Reshaping a nanobody interface against a DUF5329 domain-containing protein

Our target is a DUF5329 domain-containing protein, with this sequence: MQKMILPALLLSVFTSAQAITPQADGEVQQLLSFVGKSQCTFIRSGSSYSAKEAQDHLSMKYGKAKDKISSSEDFINEVASKSYLTGKPYSVQCPKTSEQPAKNWLNTELKRLRGAQKS

Our starting binder is this nanobody: QVQLQESGGGLVQAGGSLRLSCAASGRTVSRYDMGWFRQAPGKEREFVATVSPSGGDTVYADFVKGRFTLSRDNAKNMVYLQMNSLKPEDTAVYYCGAMKYGDLYDLSSEYDYWGQGTQVTVSS

Modelled complex:
């Protein structure tokens, strides 16, 4: 007599892929452009980076994480605001302002982008 | 443009120690994440350790944590891997790598420059 061994299938509640939508991808591209056009200094692991360097870095991270996130909020929270390896937050320092978490800085811009769409 | 050369490999008995060096030339690597990887025969190259440009963040693979220490000397354009309590399973070719944009999502394939490797052999 043989027991049937069912493989442990972790069924996701939904069969649909959690792909980022074209609208959310568009918002991410606007956020990446905002980073690159800024005159801010970006801080990762105690090192300072130019806006162009930060844009290039976050674009590469986004490309690697794209199929694992579903929204612009996910991009900010999981990709653009902290180290994947250490969990330490990224910072940004813009002219005439104090250093702040990149998460806060990007969330402010996302709100601005969405408010501008209403006008 | 950046050339990396590993040294310090060799034959050592289990429980022993080795110190690997990575000398960079062509340009300074002070703005690069630097890492060590290893490859045993018939296996894929695997991550060992990485250090941020400032030296502020160092990350180790679980299988080497507590035994290996990664450091860098930006003034000399050098990276070092101190390997203690070596085991036969540490036998591999060890590669130094440099990456312009570190902290990428789990990807050794994103390193821009690689050294030629140095053999480490740990006898039982």
């Amino acid at each position: 007599m043989q027991k049937m061994i069912l493989p442990a299938l972790l069924l996701s509640v939904f069969t649909s892929a959690q792909a980022i939508t074209p609208q959310a991808d568009g918002e991410v591209q606007q956020l990446l452009s905002f980073v690159g056009k800024s005159q801010c200094t970006f801080i990762r692991s105690g090192s300072s980076y130019s806006a162009k360097e930060a844009q290039d870095h976050l674009s590469m991270k986004y490309g690697k994480a794209k199929d694992k996130i579903s929204s612009s909020e996910d991009f900010i929270n999981e990709v653009a605001s902290k180290s994947y390896l250490t969990g330490k937050p990224y910072s940004v320092q813009c002219p005439k302002t104090s250093e702040q978490p990149a998460k806060n800085w990007l969330n402010t811009e996302l709100k601005r982008l969405r408010g501008a769409q209403k006008s | 443009q950046v050339q990396l050369q590993e040294s310090g490999g060799g034959l050592v008995q289990a429980g022993g120690s080795l110190r690997l060096s990575c000398a960079a030339s062509g340009r300074t690597v002070s703005r690069y994440d630097m890492g060590w990887f290893r490859q045993a025969p018939g296996k894929e190259r695997e991550f060992v350790a990485t250090v941020s440009p400032s030296g502020g963040d160092t990350v180790y693979a679980d299988f080497v944590k507590g035994r290996f220490t990664l450091s860098r000397d930006n003034a000399k354009n050098m990276v070092y891997l101190q390997m203690n309590s070596l085991k036969p399973e540490d036998t591999a070719v060890y590669y130094c790598g440099a990456m312009k944009y570190g902290d990428l999502y789990d990807l050794s394939s994103e390193y821009d420059y690689w050294g030629q490797g140095t053999q480490v052999t740990v006898s039982s």

The site has three parts: target residues R44 to Y49, a helical face from E53 to K64, and a loop from S83 to Y90. Numbering is sequential along each chain, with no antibody scheme. Every structure and outcome here is computed, and none has been tested experimentally. Each trial changes the best binder so far, which we call the template.

Trial 1 is D103->Q, in CDR3. The aspartate hydrogen bonds to target S83 and Y90 and to the backbone of Y84 and L85. The change greatly decreases predicted affinity, and the binder has no reliable placement. Glutamine can still hydrogen bond, so the missing charge or the extra length may be the trouble.

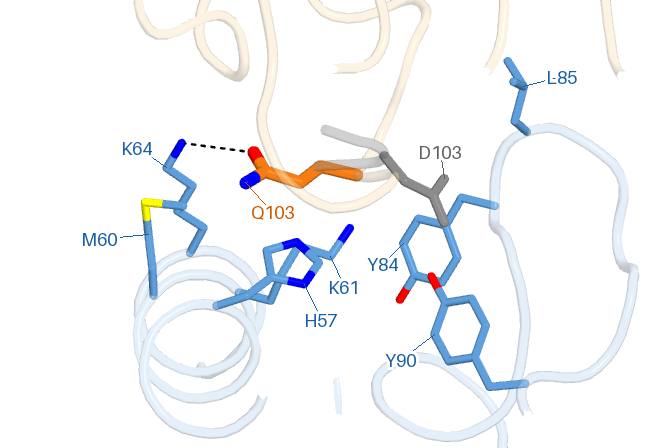
D103->Q, with the old side chain gray, the new one orange, and target residues including Y84, L85 and Y90 blue. In every panel, a dashed line is a polar contact in that particular model; some don't hold up in repeat predictions, and the text doesn't count them.

Trial 2 is D33->N/G56->D. Binder D33 forms a salt bridge with target R44, while G56 only grazes target K88. Here predicted binding worsens sharply. No dependable pose emerges to show us which change is responsible.

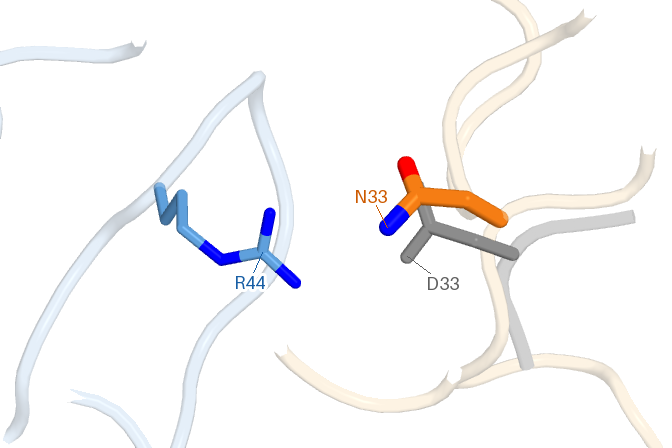
D33->N beside target R44.

Trial 3 is P53->D/Y101->N. The CDR2 proline brushes target R44, S47 and Y49, and the CDR3 tyrosine lies against target E53, D56, H57 and M60. The predicted effect on binding is favorable, and both changes enter the template.

Binder D53 now hydrogen bonds to target S47 and Y49, and N101 to target R44 and the backbone of E53. Binder D33 loses its salt bridge, while D103 gains one with target K61. Short polar groups seem to suit this patch, though we cannot credit either change alone.

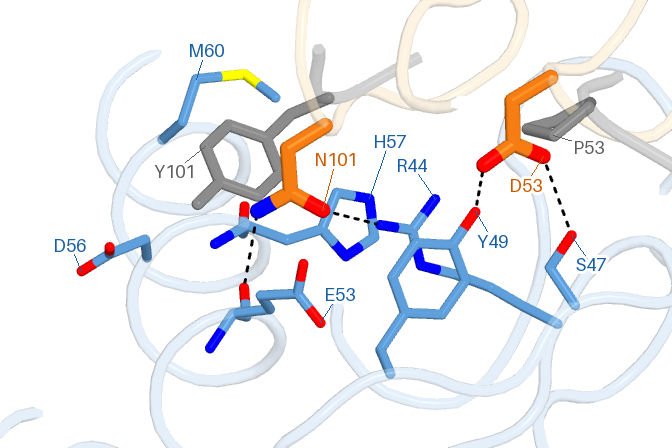
P53->D/Y101->N among target R44, S47, Y49, E53 and H57.

Trial 4 is G56->S/G102->I. Binder G56 skims target S45, and the backbone of G102 hydrogen bonds to target R44 and H57. Following these changes, the complex shows severely impaired binding in the prediction, with no settled pose. Isoleucine branches close to the backbone and might strain those bonds, but this pair does not isolate it.

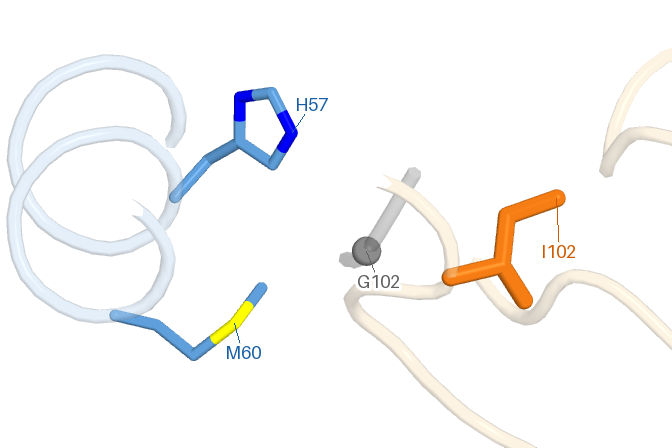
G102->I, laid onto the template's pose, near target H57 and M60.

Trial 5 is D103->S. In this template, the aspartate pairs with target K61 and hydrogen bonds to S83, Y90 and the backbone of Y84. The change lowers expected affinity steeply, and the binder's position becomes uncertain. Serine probably lacks both the reach and the charge to hold that network.

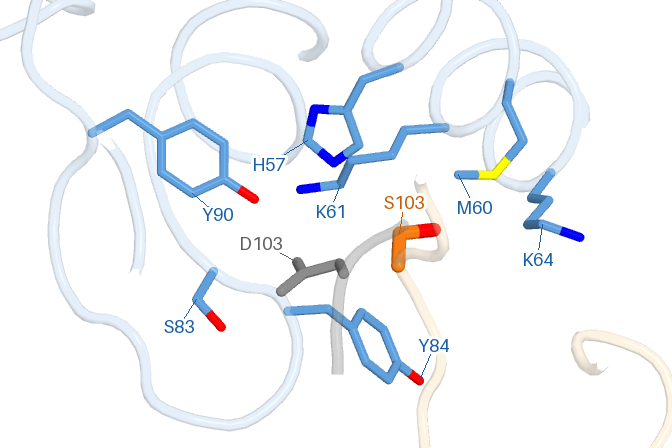
D103->S, laid onto the template's pose, near target K61, S83, Y84 and Y90.

Trial 6 is S54->E, replacing a CDR2 serine that hydrogen bonds to the backbone of target S45. Modelled binding gets much worse. We have no trustworthy new contacts, but a long, charged side chain may fit poorly so near the target's main chain.

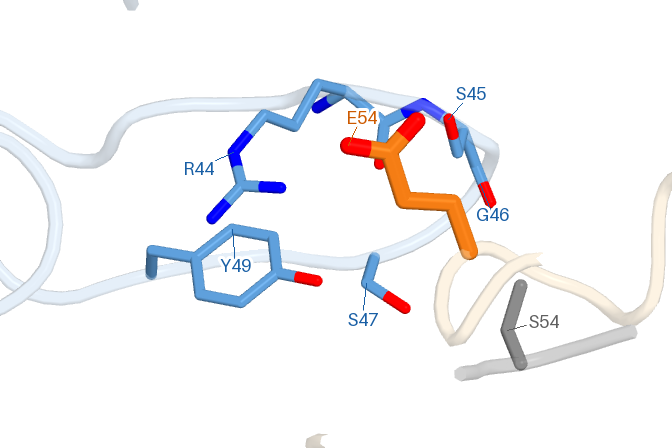
S54->E, laid onto the template's pose, near target S45, G46 and S47.

Trial 7 is D53->P/N101->W. The aspartate bonds to target S47 and Y49, and the asparagine to target R44 and the backbone of E53. The computed effect on binding is strongly unfavorable.

Proline makes only glancing contact. Tryptophan presses against target R44, Y49, E53, A54, H57 and Y90, and hydrogen bonds to H57. That broad contact apparently cannot replace the polar links given up at the two positions.

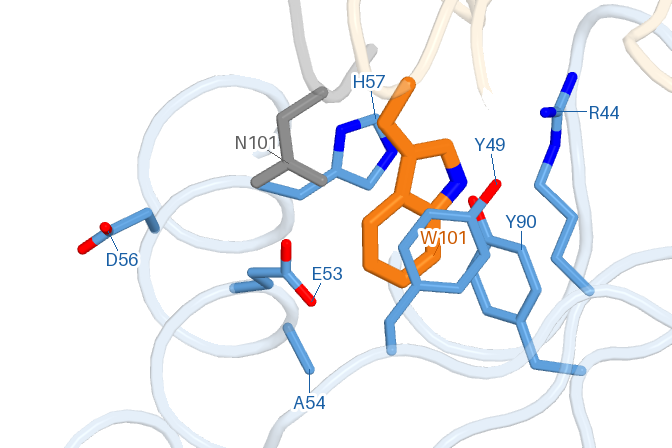
N101->W among target R44, Y49, E53, H57 and Y90.

Trial 8 is R31->Y/L104->F. The CDR1 arginine forms a salt bridge with target E53, rests on Y49 and bonds to the backbone of S48. The leucine sits against target L85. With both replaced, the complex is predicted to bind far less well, and has no convincing pose. Losing the arginine's charge is a plausible cause, but so is the bulk of phenylalanine.

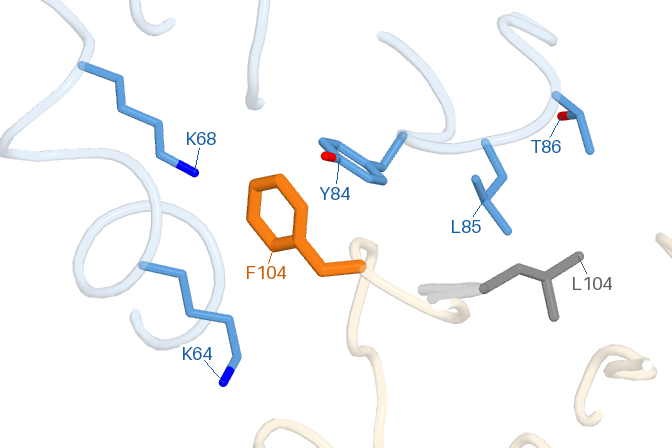
L104->F, laid onto the template's pose, near target Y84 and L85.

Trial 9 is D57->T. This CDR2 aspartate hydrogen bonds to target S45 and forms a salt bridge with K88. The change cuts predicted affinity by a large margin.

The binder shifts, threonine lands on target L85, and binder R31 loses its hold on target S48, Y49 and E53. The aspartate therefore seems to help orient the whole nanobody.

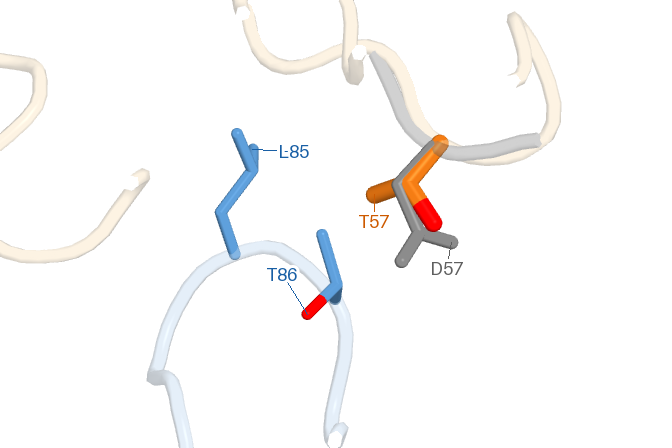
D57->T near target L85 and T86, with the old binder laid onto the new pose.

Trial 10 is G102->E/D103->L. The glycine's backbone bonds to target R44 and H57, and the aspartate engages target K61, S83, Y84 and Y90. Predicted binding deteriorates badly, leaving no reliable arrangement. Leucine's side chain offers neither charge nor hydrogen bonds, which could be explanation enough, so the glutamate's part stays unknown.

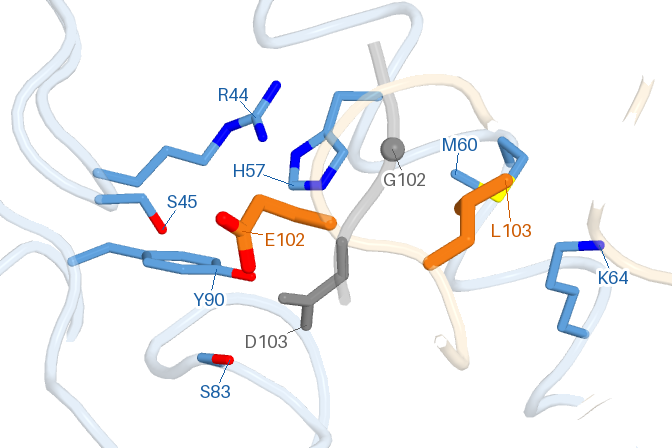
G102->E/D103->L, laid onto the template's pose, near target R44, H57, S83 and Y90.

Trial 11 is G102->K, at that same glycine with its backbone bonds to target R44 and H57. The predicted effect on binding is strongly favorable, and the lysine joins the template.

K102 keeps the backbone bond to target H57 and now lies against M60. Binder S54 gains a hydrogen bond to target S47, and binder D103 trades target K61 for R44. A likely reason is that lysine's flexible, unbranched carbon chain can cover the methionine without displacing the backbone, although the neighboring rearrangements may contribute too.

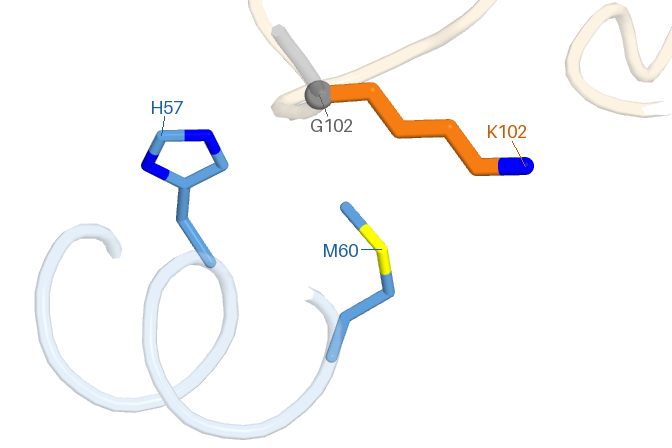
G102->K beside target H57 and M60.

Trial 12 is Y105->S, where the tyrosine rests against target Y84. After this change, the complex shows much weaker modelled binding.

Serine scarcely reaches target L85. Binder K102 loses its bond to target H57, and binder D103 swings from target R44 back to K61. The ring probably both covers the target loop and steadies CDR3.

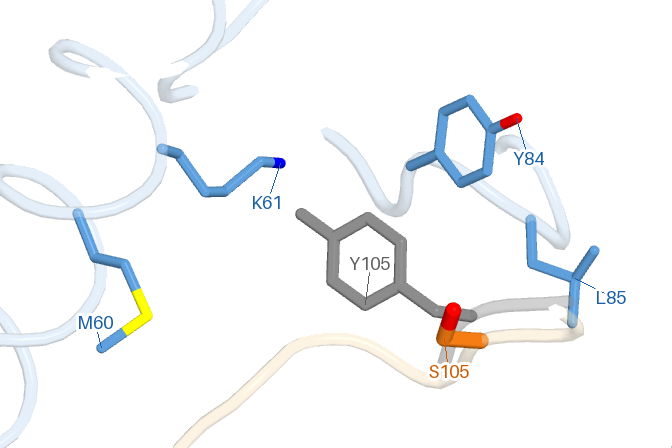
Y105->S near target Y84 and L85.

Trial 13 is G56->S alone, at the glycine that skims target S45. The change leaves predicted affinity about the same, and the template keeps glycine.

Serine adds a hydrogen bond to the backbone of target S45, but binder S54 loses its bond to target S47, and D103 its salt bridge to target R44. These effects may cancel. The result also points toward isoleucine as the problem in trial 4, although the template differs.

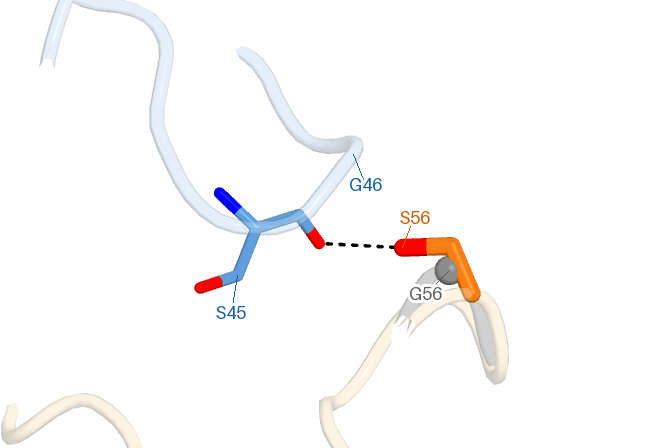
G56->S beside target S45 and G46.

Trial 14 is D103->W/L107->V. The aspartate pairs with target R44 and bonds to S83 and Y90, while the leucine hardly meets target Y84. Expected binding falls a long way, with no credible pose. Given the other replacements of D103, we suspect the bulky tryptophan, though valine is not tested alone.

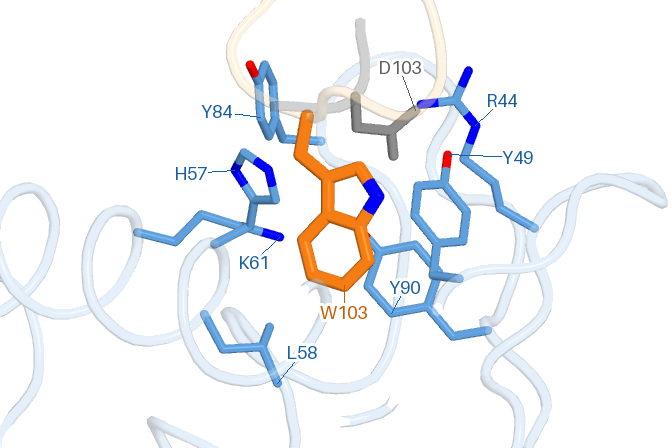
D103->W among target R44, H57, Y84 and Y90.

Trial 15 is D53->P/E110->G. The aspartate bonds to target S47 and Y49, and the CDR3 glutamate forms a salt bridge with target K64. The computed effect on binding is very unfavorable, and the binder cannot be placed with confidence. Separate polar attachments are removed together, and either loss could matter.

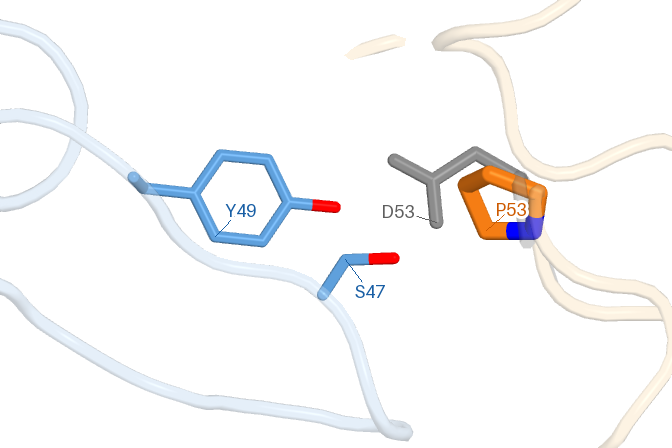
D53->P beside target S47 and Y49.

Trial 16 is N101->W by itself, replacing the asparagine that bonds to target R44 and the backbone of E53. Following the change, predicted binding is heavily impaired.

Tryptophan lies against target R44, Y49, A54 and H57, but the pose moves and binder K102 loses its bond to H57. As trials 3 and 7 also suggest, this spot appears to prefer a compact polar group to a large ring.

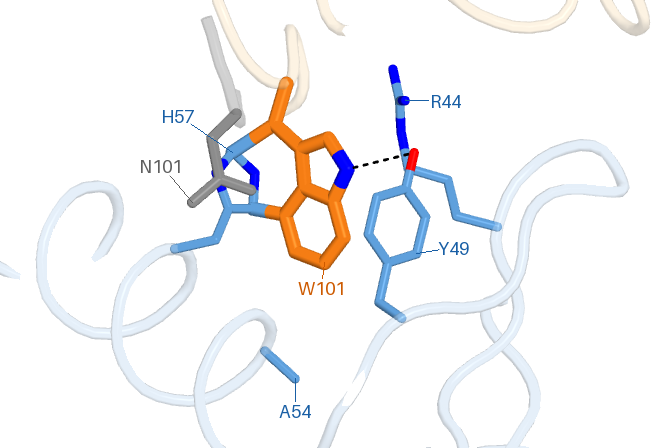
N101->W near target R44, Y49, A54 and H57, with the old binder laid onto the new pose.

Trial 17 is D53->H/K102->H. The aspartate bonds to target S47 and Y49, and the lysine contacts target H57 and M60. These changes greatly reduce expected affinity.

Binder H53 finds no stable partner, and H102 only brushes target H57. The nanobody shifts, and its R31 contacts are lost. The rings seem unable to stand in for the old side chains, but we cannot divide the blame.

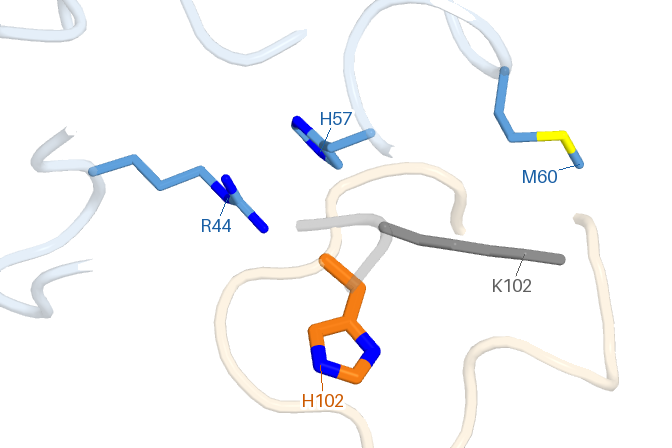
K102->H near target R44, H57 and M60.

The best design overall comes from trial 11. It carries P53->D/Y101->N/G102->K and is predicted to bind far better than the start, with a confidently modelled interface.

Here is its sequence: QVQLQESGGGLVQAGGSLRLSCAASGRTVSRYDMGWFRQAPGKEREFVATVSDSGGDTVYADFVKGRFTLSRDNAKNMVYLQMNSLKPEDTAVYYCGAMKNKDLYDLSSEYDYWGQGTQVTVSS

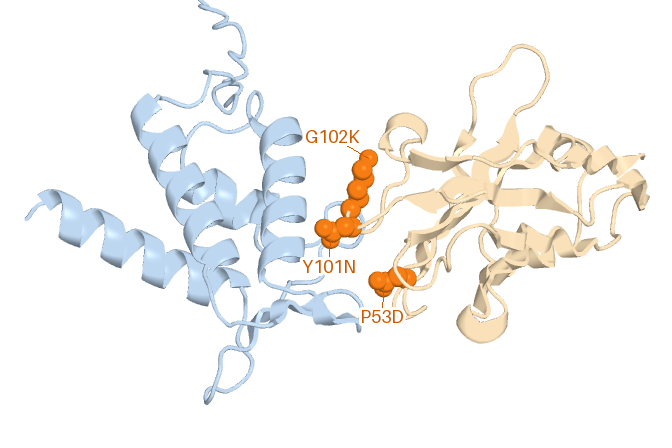
The whole final complex, with the target pale blue, the binder pale orange and the side chains of P53->D/Y101->N/G102->K as orange spheres.

So what does this target want? In the binder's CDR3, the predictions favor a small polar N101 facing target R44 and E53, a long, flexible K102 across target M60, a short, acidic D103 among target R44, S83 and Y90, and an aromatic Y105 on target Y84. In CDR2, they favor a small S54 beside target S45 and S47, and an acidic D57 at target K88, while position 56 tolerates glycine or serine.

They also favor binder D53 at target S47 and Y49, binder R31 at target E53, and binder E110 at target K64, though that evidence comes only from paired changes.

The predictions argue against neutral replacements for binder D103 or D57, glutamate at 54, tryptophan at 101, losing the ring at 105, and probably isoleucine at 102. Overall, they favor keeping the polar network intact and adding nonpolar contact only where it fits alongside those bonds.